# A Minibinder Along the Strands of a DUF960 Protein

A phenylalanine near the start of the target chain marks our site, its ring projecting from a strand. The target is a DUF960 domain-containing protein from Staphylococcaceae.

Here is its sequence: MKKFTTKTINHLVPKNVQSTLFSLVEKREIEYSRLFNKKPDYLSVFSLKILPNEIKIIFTQEDPEFNQIMTIKNSEYFAIDKIYIFRDDKSDDSFLTMLTPEEY

And here is the 76-residue starting minibinder: MTKKETNQVVKEFEPFFKKQFNGKKVLEPEVEPLSERNGVTRYLVKFRLEGEKDVRYVQLMKKNGKPVKLTLYEPV

Predicted complex (target, then binder):
Amino acid sequence: MKKFTTKTINHLVPKNVQSTLFSLVEKREIEYSRLFNKKPDYLSVFSLKILPNEIKIIFTQEDPEFNQIMTIKNSEYFAIDKIYIFRDDKSDDSFLTMLTPEEY
Amino acid sequence: MTKKETNQVVKEFEPFFKKQFNGKKVLEPEVEPLSERNGVTRYLVKFRLEGEKDVRYVQLMKKNGKPVKLTLYEPV
């Protein structure tokens, strides 16, 4: 699946965090499609709580409603606590784009 | 999108390109229409700036038919 970030995301968010969030969306897409033969919500919302050695991630979608909480290792502080990933399906391929709520 | 439709989108957003890229010409644009939601229309544009060899990406946004934003994109 093609993936983009905004320049802001690429500057501010560590690469391992970017990779993790994209993987969470891709996993959600695969699991939901396997169970229901259709795509989940195009918009994924990530609320982040950054702690000294870890990040708490709250992953939500509205329709259908979905909520997942997880923690990952992280030693780097960054000044963003909310990230969106949206899927677009109008091309030959689907795209994922990671951006800030203000850029949505 | 046809070449004509592509050129129309780029022309419609010309002030945003001019401001963002200091008046450099936009070459060989390819425009992908994205989902329209709640009166918000988005386009992904692949292009080159004059004097540069590398491809660039931007998202263009219209709200209620009016151009409002250009956002710099980077492929992963």

All structures and binding outcomes here were computed, not measured.

At the outset, binder L72, E74 and V76 paired their backbones with target K7, T5 and K3. Our phenylalanine, target F4, lay among binder L44, Y57, Y73, P75 and V76. Each binder mutant was built on, and compared with, the best design so far, which we'll call the reference. Residues belong to the binder unless assigned to the target.

## The first strand and the paired edge

The predicted effect of P33Q on binding was essentially nil. Proline and glutamine alike only grazed target K90 from the first strand, so there was probably little to gain or lose.

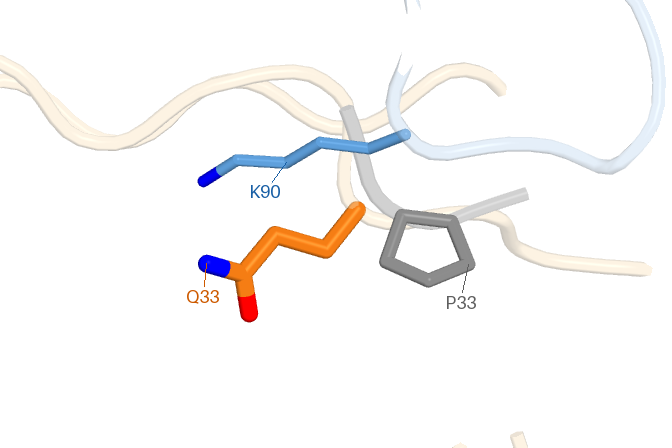
P33Q beside target K90, with the old side chain gray, the new one orange and the target blue. Each close-up shows one of several predicted models, with close polar atoms joined by dashes; only those that persist from model to model count as bonds in the text.

Following R37E and E74L, the modelled complex was less stable. R37 had rested against target Y42, whereas glutamate found no lasting partner. On the fourth strand, L74 kept the backbone pairing but lost target N10. S35 also lost its hydrogen bonds to target D88. Either mutation could have been responsible.

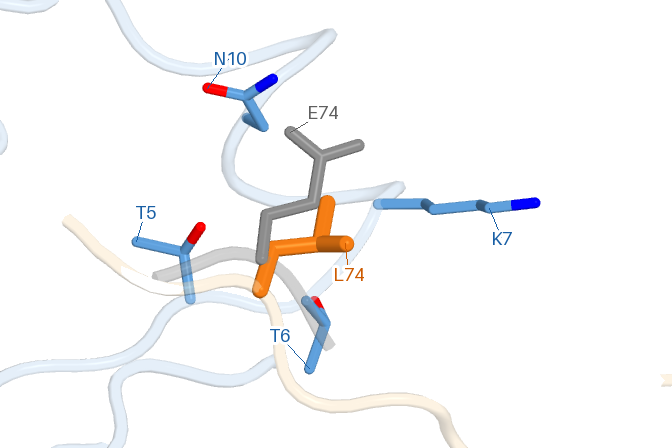
E74L with target T5, T6, K7 and N10.

With L44A and P75K, predicted binding appeared greatly diminished. Both original residues, on the second and fourth strands, had touched target F4. Stripping nonpolar cover from that ring may have been costly, but the mutant gave no reliable bound structure to inspect.

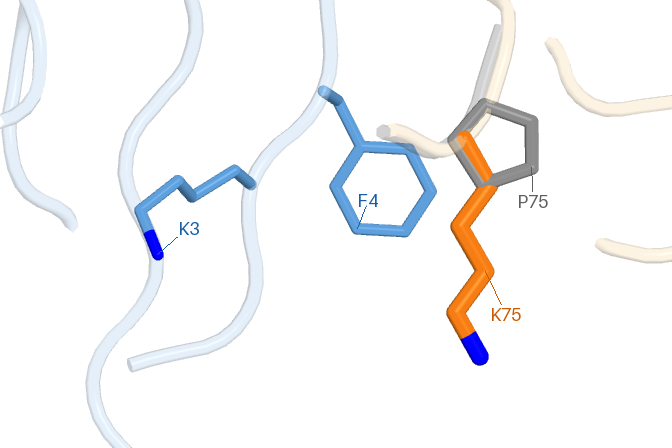
P75K with target K3 and F4.

L44Y and L72E on the binder sent predicted binding down against the reference. Tyrosine added contact with target F95 and a hydrogen bond to target T97, and glutamate formed a salt bridge with target K7. However, Y73 left target F4, and R56 came near the like charge of target K7. Those costs may have outweighed the new bonds.

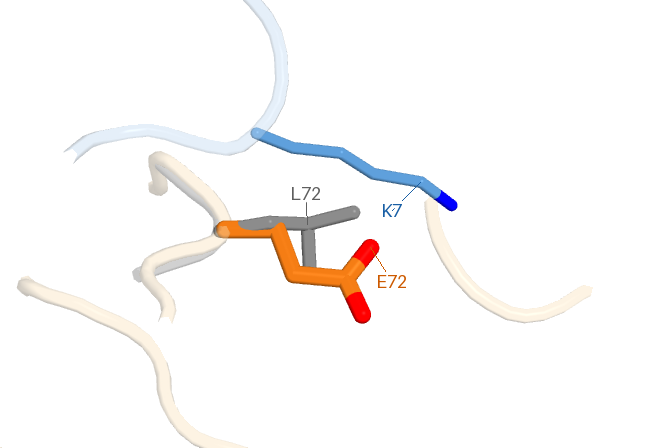
L72E beside target K7.

Carrying T71Q, the modelled complex appeared less stable than the reference. This fourth-strand position still met target T6 and E103, but L72 lost its backbone bond to target K7, and S35 its bonds to target D88. Threonine's branched side chain favors strands and perhaps steadied the pairing.

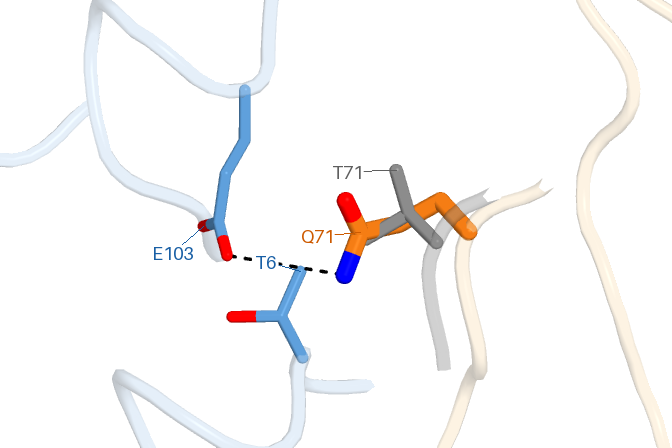
T71Q with target T6 and E103.

## The tail and the flanking strands

The computed effect of V76E was strongly unfavorable. The terminal valine had nestled against target K3, F4 and F22. Glutamate kept the backbone bond but lost target F4, and its charge probably suited this aromatic patch poorly.

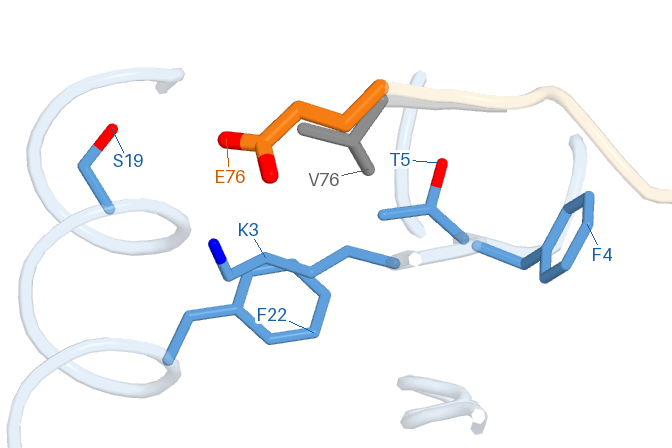
V76E near target K3, F4 and F22.

After L34Y, the predicted complex was about equally stable. This first-strand side chain exchanged target D88 and F95 for target K90, while S35 lost its backbone bond to target D88. The trade apparently came out even, and leucine stayed.

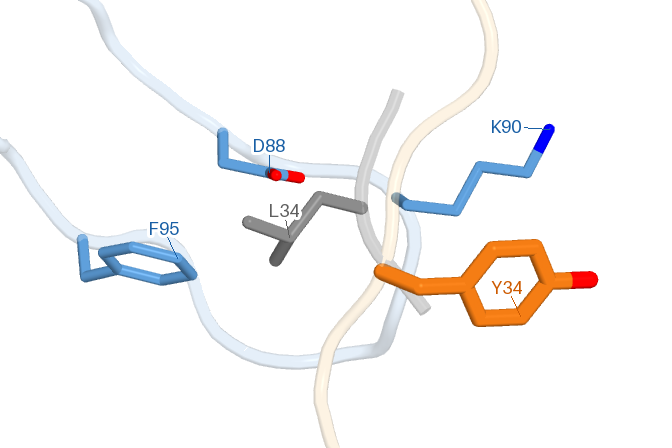
L34Y with target D88, K90 and F95.

In the presence of E74Q and V76T, modelled binding appeared diminished. Both backbone pairings survived, and threonine added a hydrogen bond to target K3 and contact with target T5. Yet position 74 stopped packing against target K7 and N10, and position 76 against target K3, F4 and F22. Pairing apparently could not replace side-chain fit.

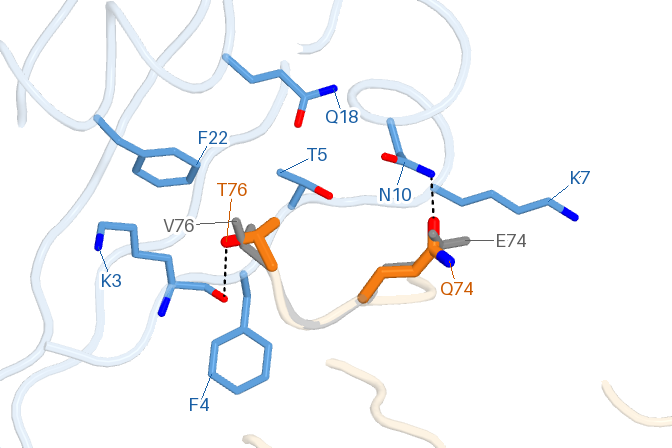
E74Q and V76T near target K3, F4, K7, N10 and F22.

E74M left predicted binding flat, and was not kept. Methionine preserved the backbone bond to target T5 and the packing against target K7 and N10, suggesting that reach mattered more here than negative charge.

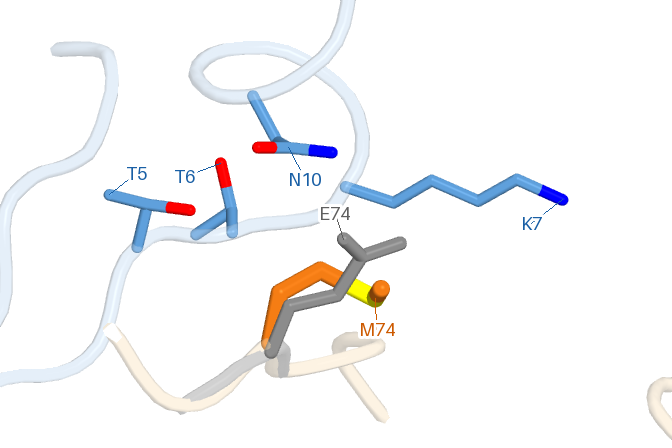
E74M with target T5, K7 and N10.

## Across the face of the sheet

Carrying M61I, the computed complex appeared less stable than the reference. From the third strand, methionine had only brushed target E103 and Y104, and isoleucine brushed just the former. Such faint contacts did not explain the loss.

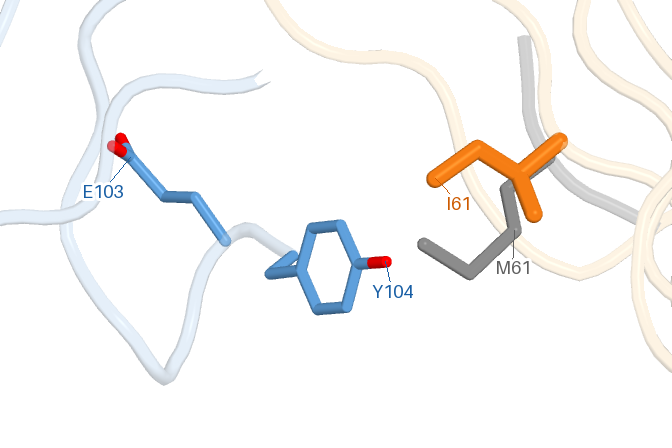
M61I with target E103 and Y104.

The predicted effect of P33V with Y73L was favorable, and this mutant became the reference. Leucine retained target F4 and T6 while giving up target T97, and valine lay loosely by target D88 and K90. Valine may have suited a strand better than proline, or leucine may have fitted more easily. The contacts, mostly losses, did not settle it.

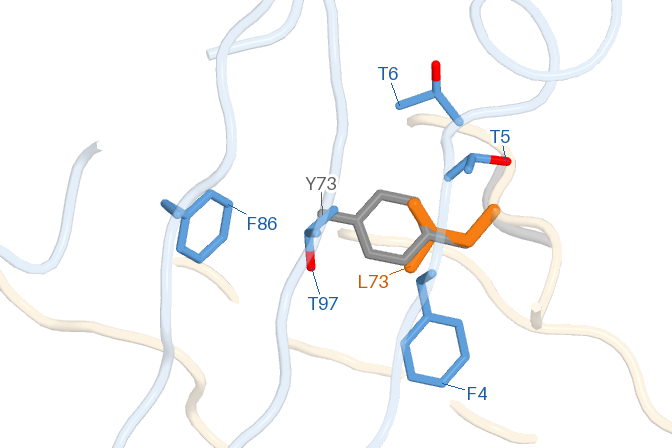
Y73L near target F4, T6 and T97.

Following L73A and V76I, the modelled complex was less stable. Isoleucine kept valine's partners and added target T5, but alanine withdrew from target F4 and scarcely reached target T6. The resulting gap was a plausible cause, despite new hydrogen bonds from Q59 and E74 to target T97 and N10.

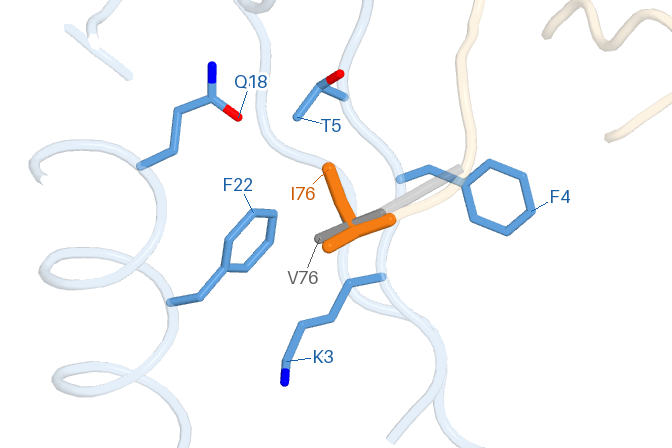
V76I near target K3, F4, T5 and F22.

With E32L and L44N, predicted binding appeared enhanced, and both entered the reference. Position 32 stayed against target F95, while N44 gave up leucine's packing with target F4 and F95. V33 settled onto target D88 and F95, and S35 regained a hydrogen bond to target D88. A better-seated first strand may explain the gain, though neither mutation was tested alone.

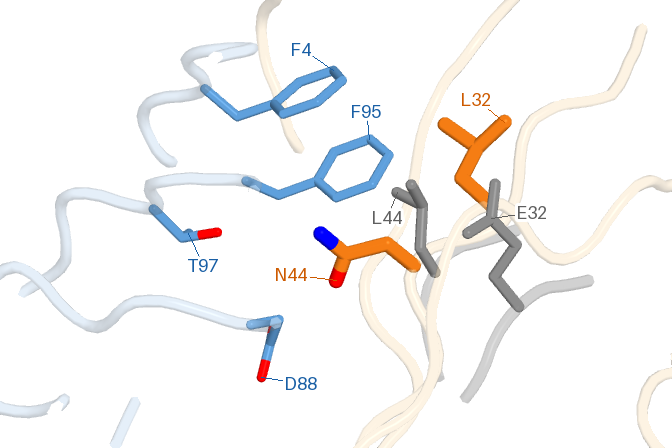
L44N and E32L with target F4, D88, F95 and T97.

L73F and E74A sent computed binding far below the reference. Phenylalanine added target T5 and T97, but alanine lost target N10, P75 came off target F4, and L32 came off target F95. The larger ring may have wedged the surfaces apart, although shortening position 74 could also have contributed.

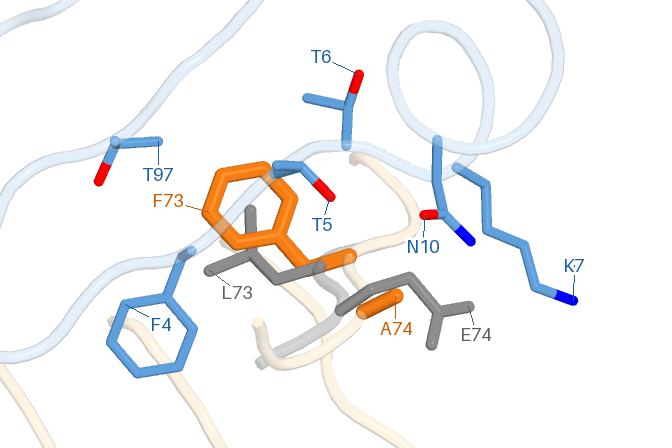
L73F and E74A near target F4, T6, N10 and T97.

## The central strands and their borders

Carrying Q59L, the modelled complex appeared far more stable, and it became the reference. Glutamine and leucine both met target F86 from the third strand, and M61 now rested against target Y104. The likely benefit was chemical: leucine could cover an aromatic ring without the cost of taking a polar amide out of water.

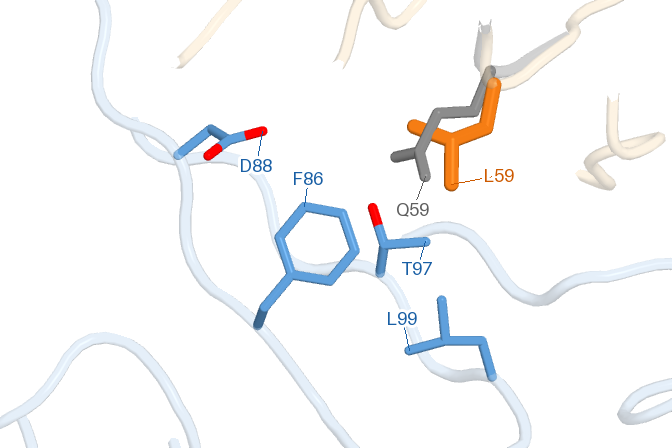
Q59L near target F86, T97 and L99.

The predicted effect of V33L was unfavorable. Both side chains contacted target D88, K90 and F95, so their partners offered no explanation. Valine's stronger preference for strands was one possibility.

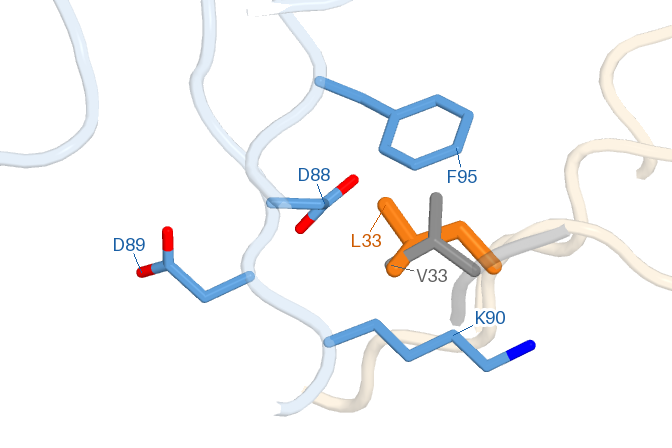
V33L near target D88, K90 and F95.

After K69Q, the computed complex was about as stable as before, and lysine stayed. The hydrogen bond from this fourth-strand position moved from the backbone of target E102 to that of target E103. A neutral donor apparently served as well as a charged one.

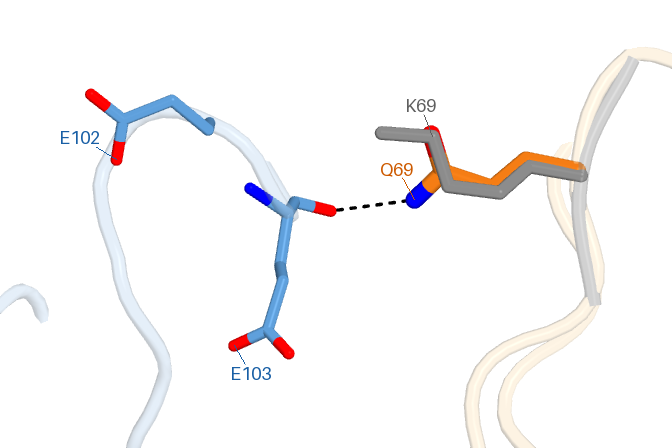
K69Q with target E102 and E103.

In the presence of L59M and L73A, predicted binding appeared sharply diminished. Methionine kept target F86 and reached target L99, but alanine again surrendered the packing against target F4 and T6. Both mutants containing L73A had now fallen short, which cast suspicion on it without clearing methionine.

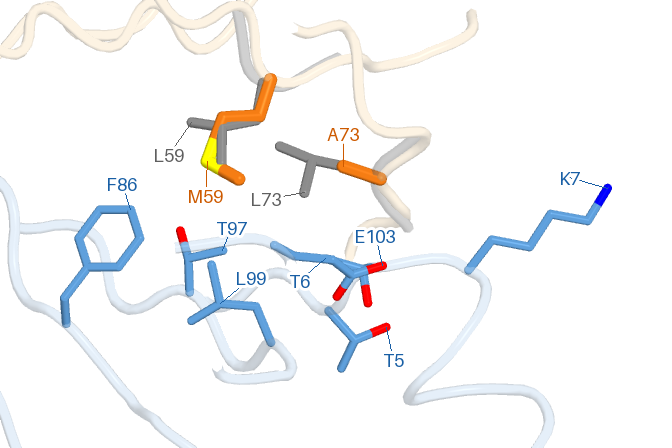
L73A and L59M near target T6, F86 and L99.

R42S and L59V took modelled binding far down against the reference. From the second strand, arginine had lain against target F86 and Y104. Serine and valine each only skimmed target F86, and although M61 moved onto that ring, shortening two of its partners probably left it poorly covered.

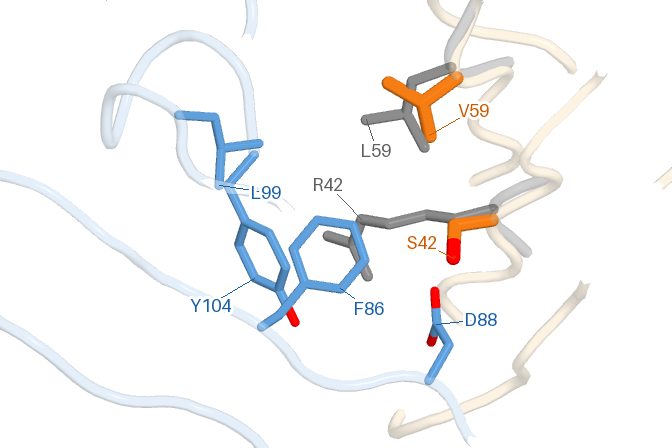
R42S and L59V near target F86 and Y104.

## The whole interface

The best design overall carried E32L, P33V, L44N, Q59L and Y73L. Its interface was confidently modelled, and its predicted binding was far better than at the start.

Here is its sequence: MTKKETNQVVKEFEPFFKKQFNGKKVLEPEVLVLSERNGVTRYNVKFRLEGEKDVRYVLLMKKNGKPVKLTLLEPV

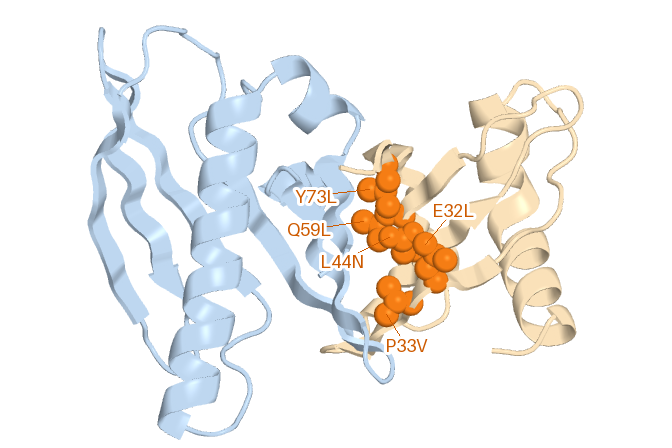
The final complex, with the target pale blue, the binder pale orange and the side chains that differ from the start as orange spheres.

So what did this target want? The predictions favored a binder edge pairing positions 72, 74 and 76 with target K7, T5 and K3, supported by threonine at 71. Around target F4, they favored nonpolar cover from L73, P75 and V76, with glutamate or methionine at 74 reaching target N10. At target F86 and Y104, they favored leucine at 59, the clearest single gain, alongside the long side chains of R42 and M61. On the first strand, the preferred design put nonpolar L32 and V33 against target F95, and polar S35 and R37 by target D88.

The predictions argued against a negative charge at 76, leucine at 33, isoleucine at 61, and combinations that shrank 73 to alanine or shortened both 42 and 59. They favored keeping the target's aromatic rings covered over adding hydrogen bonds at the expense of that packing.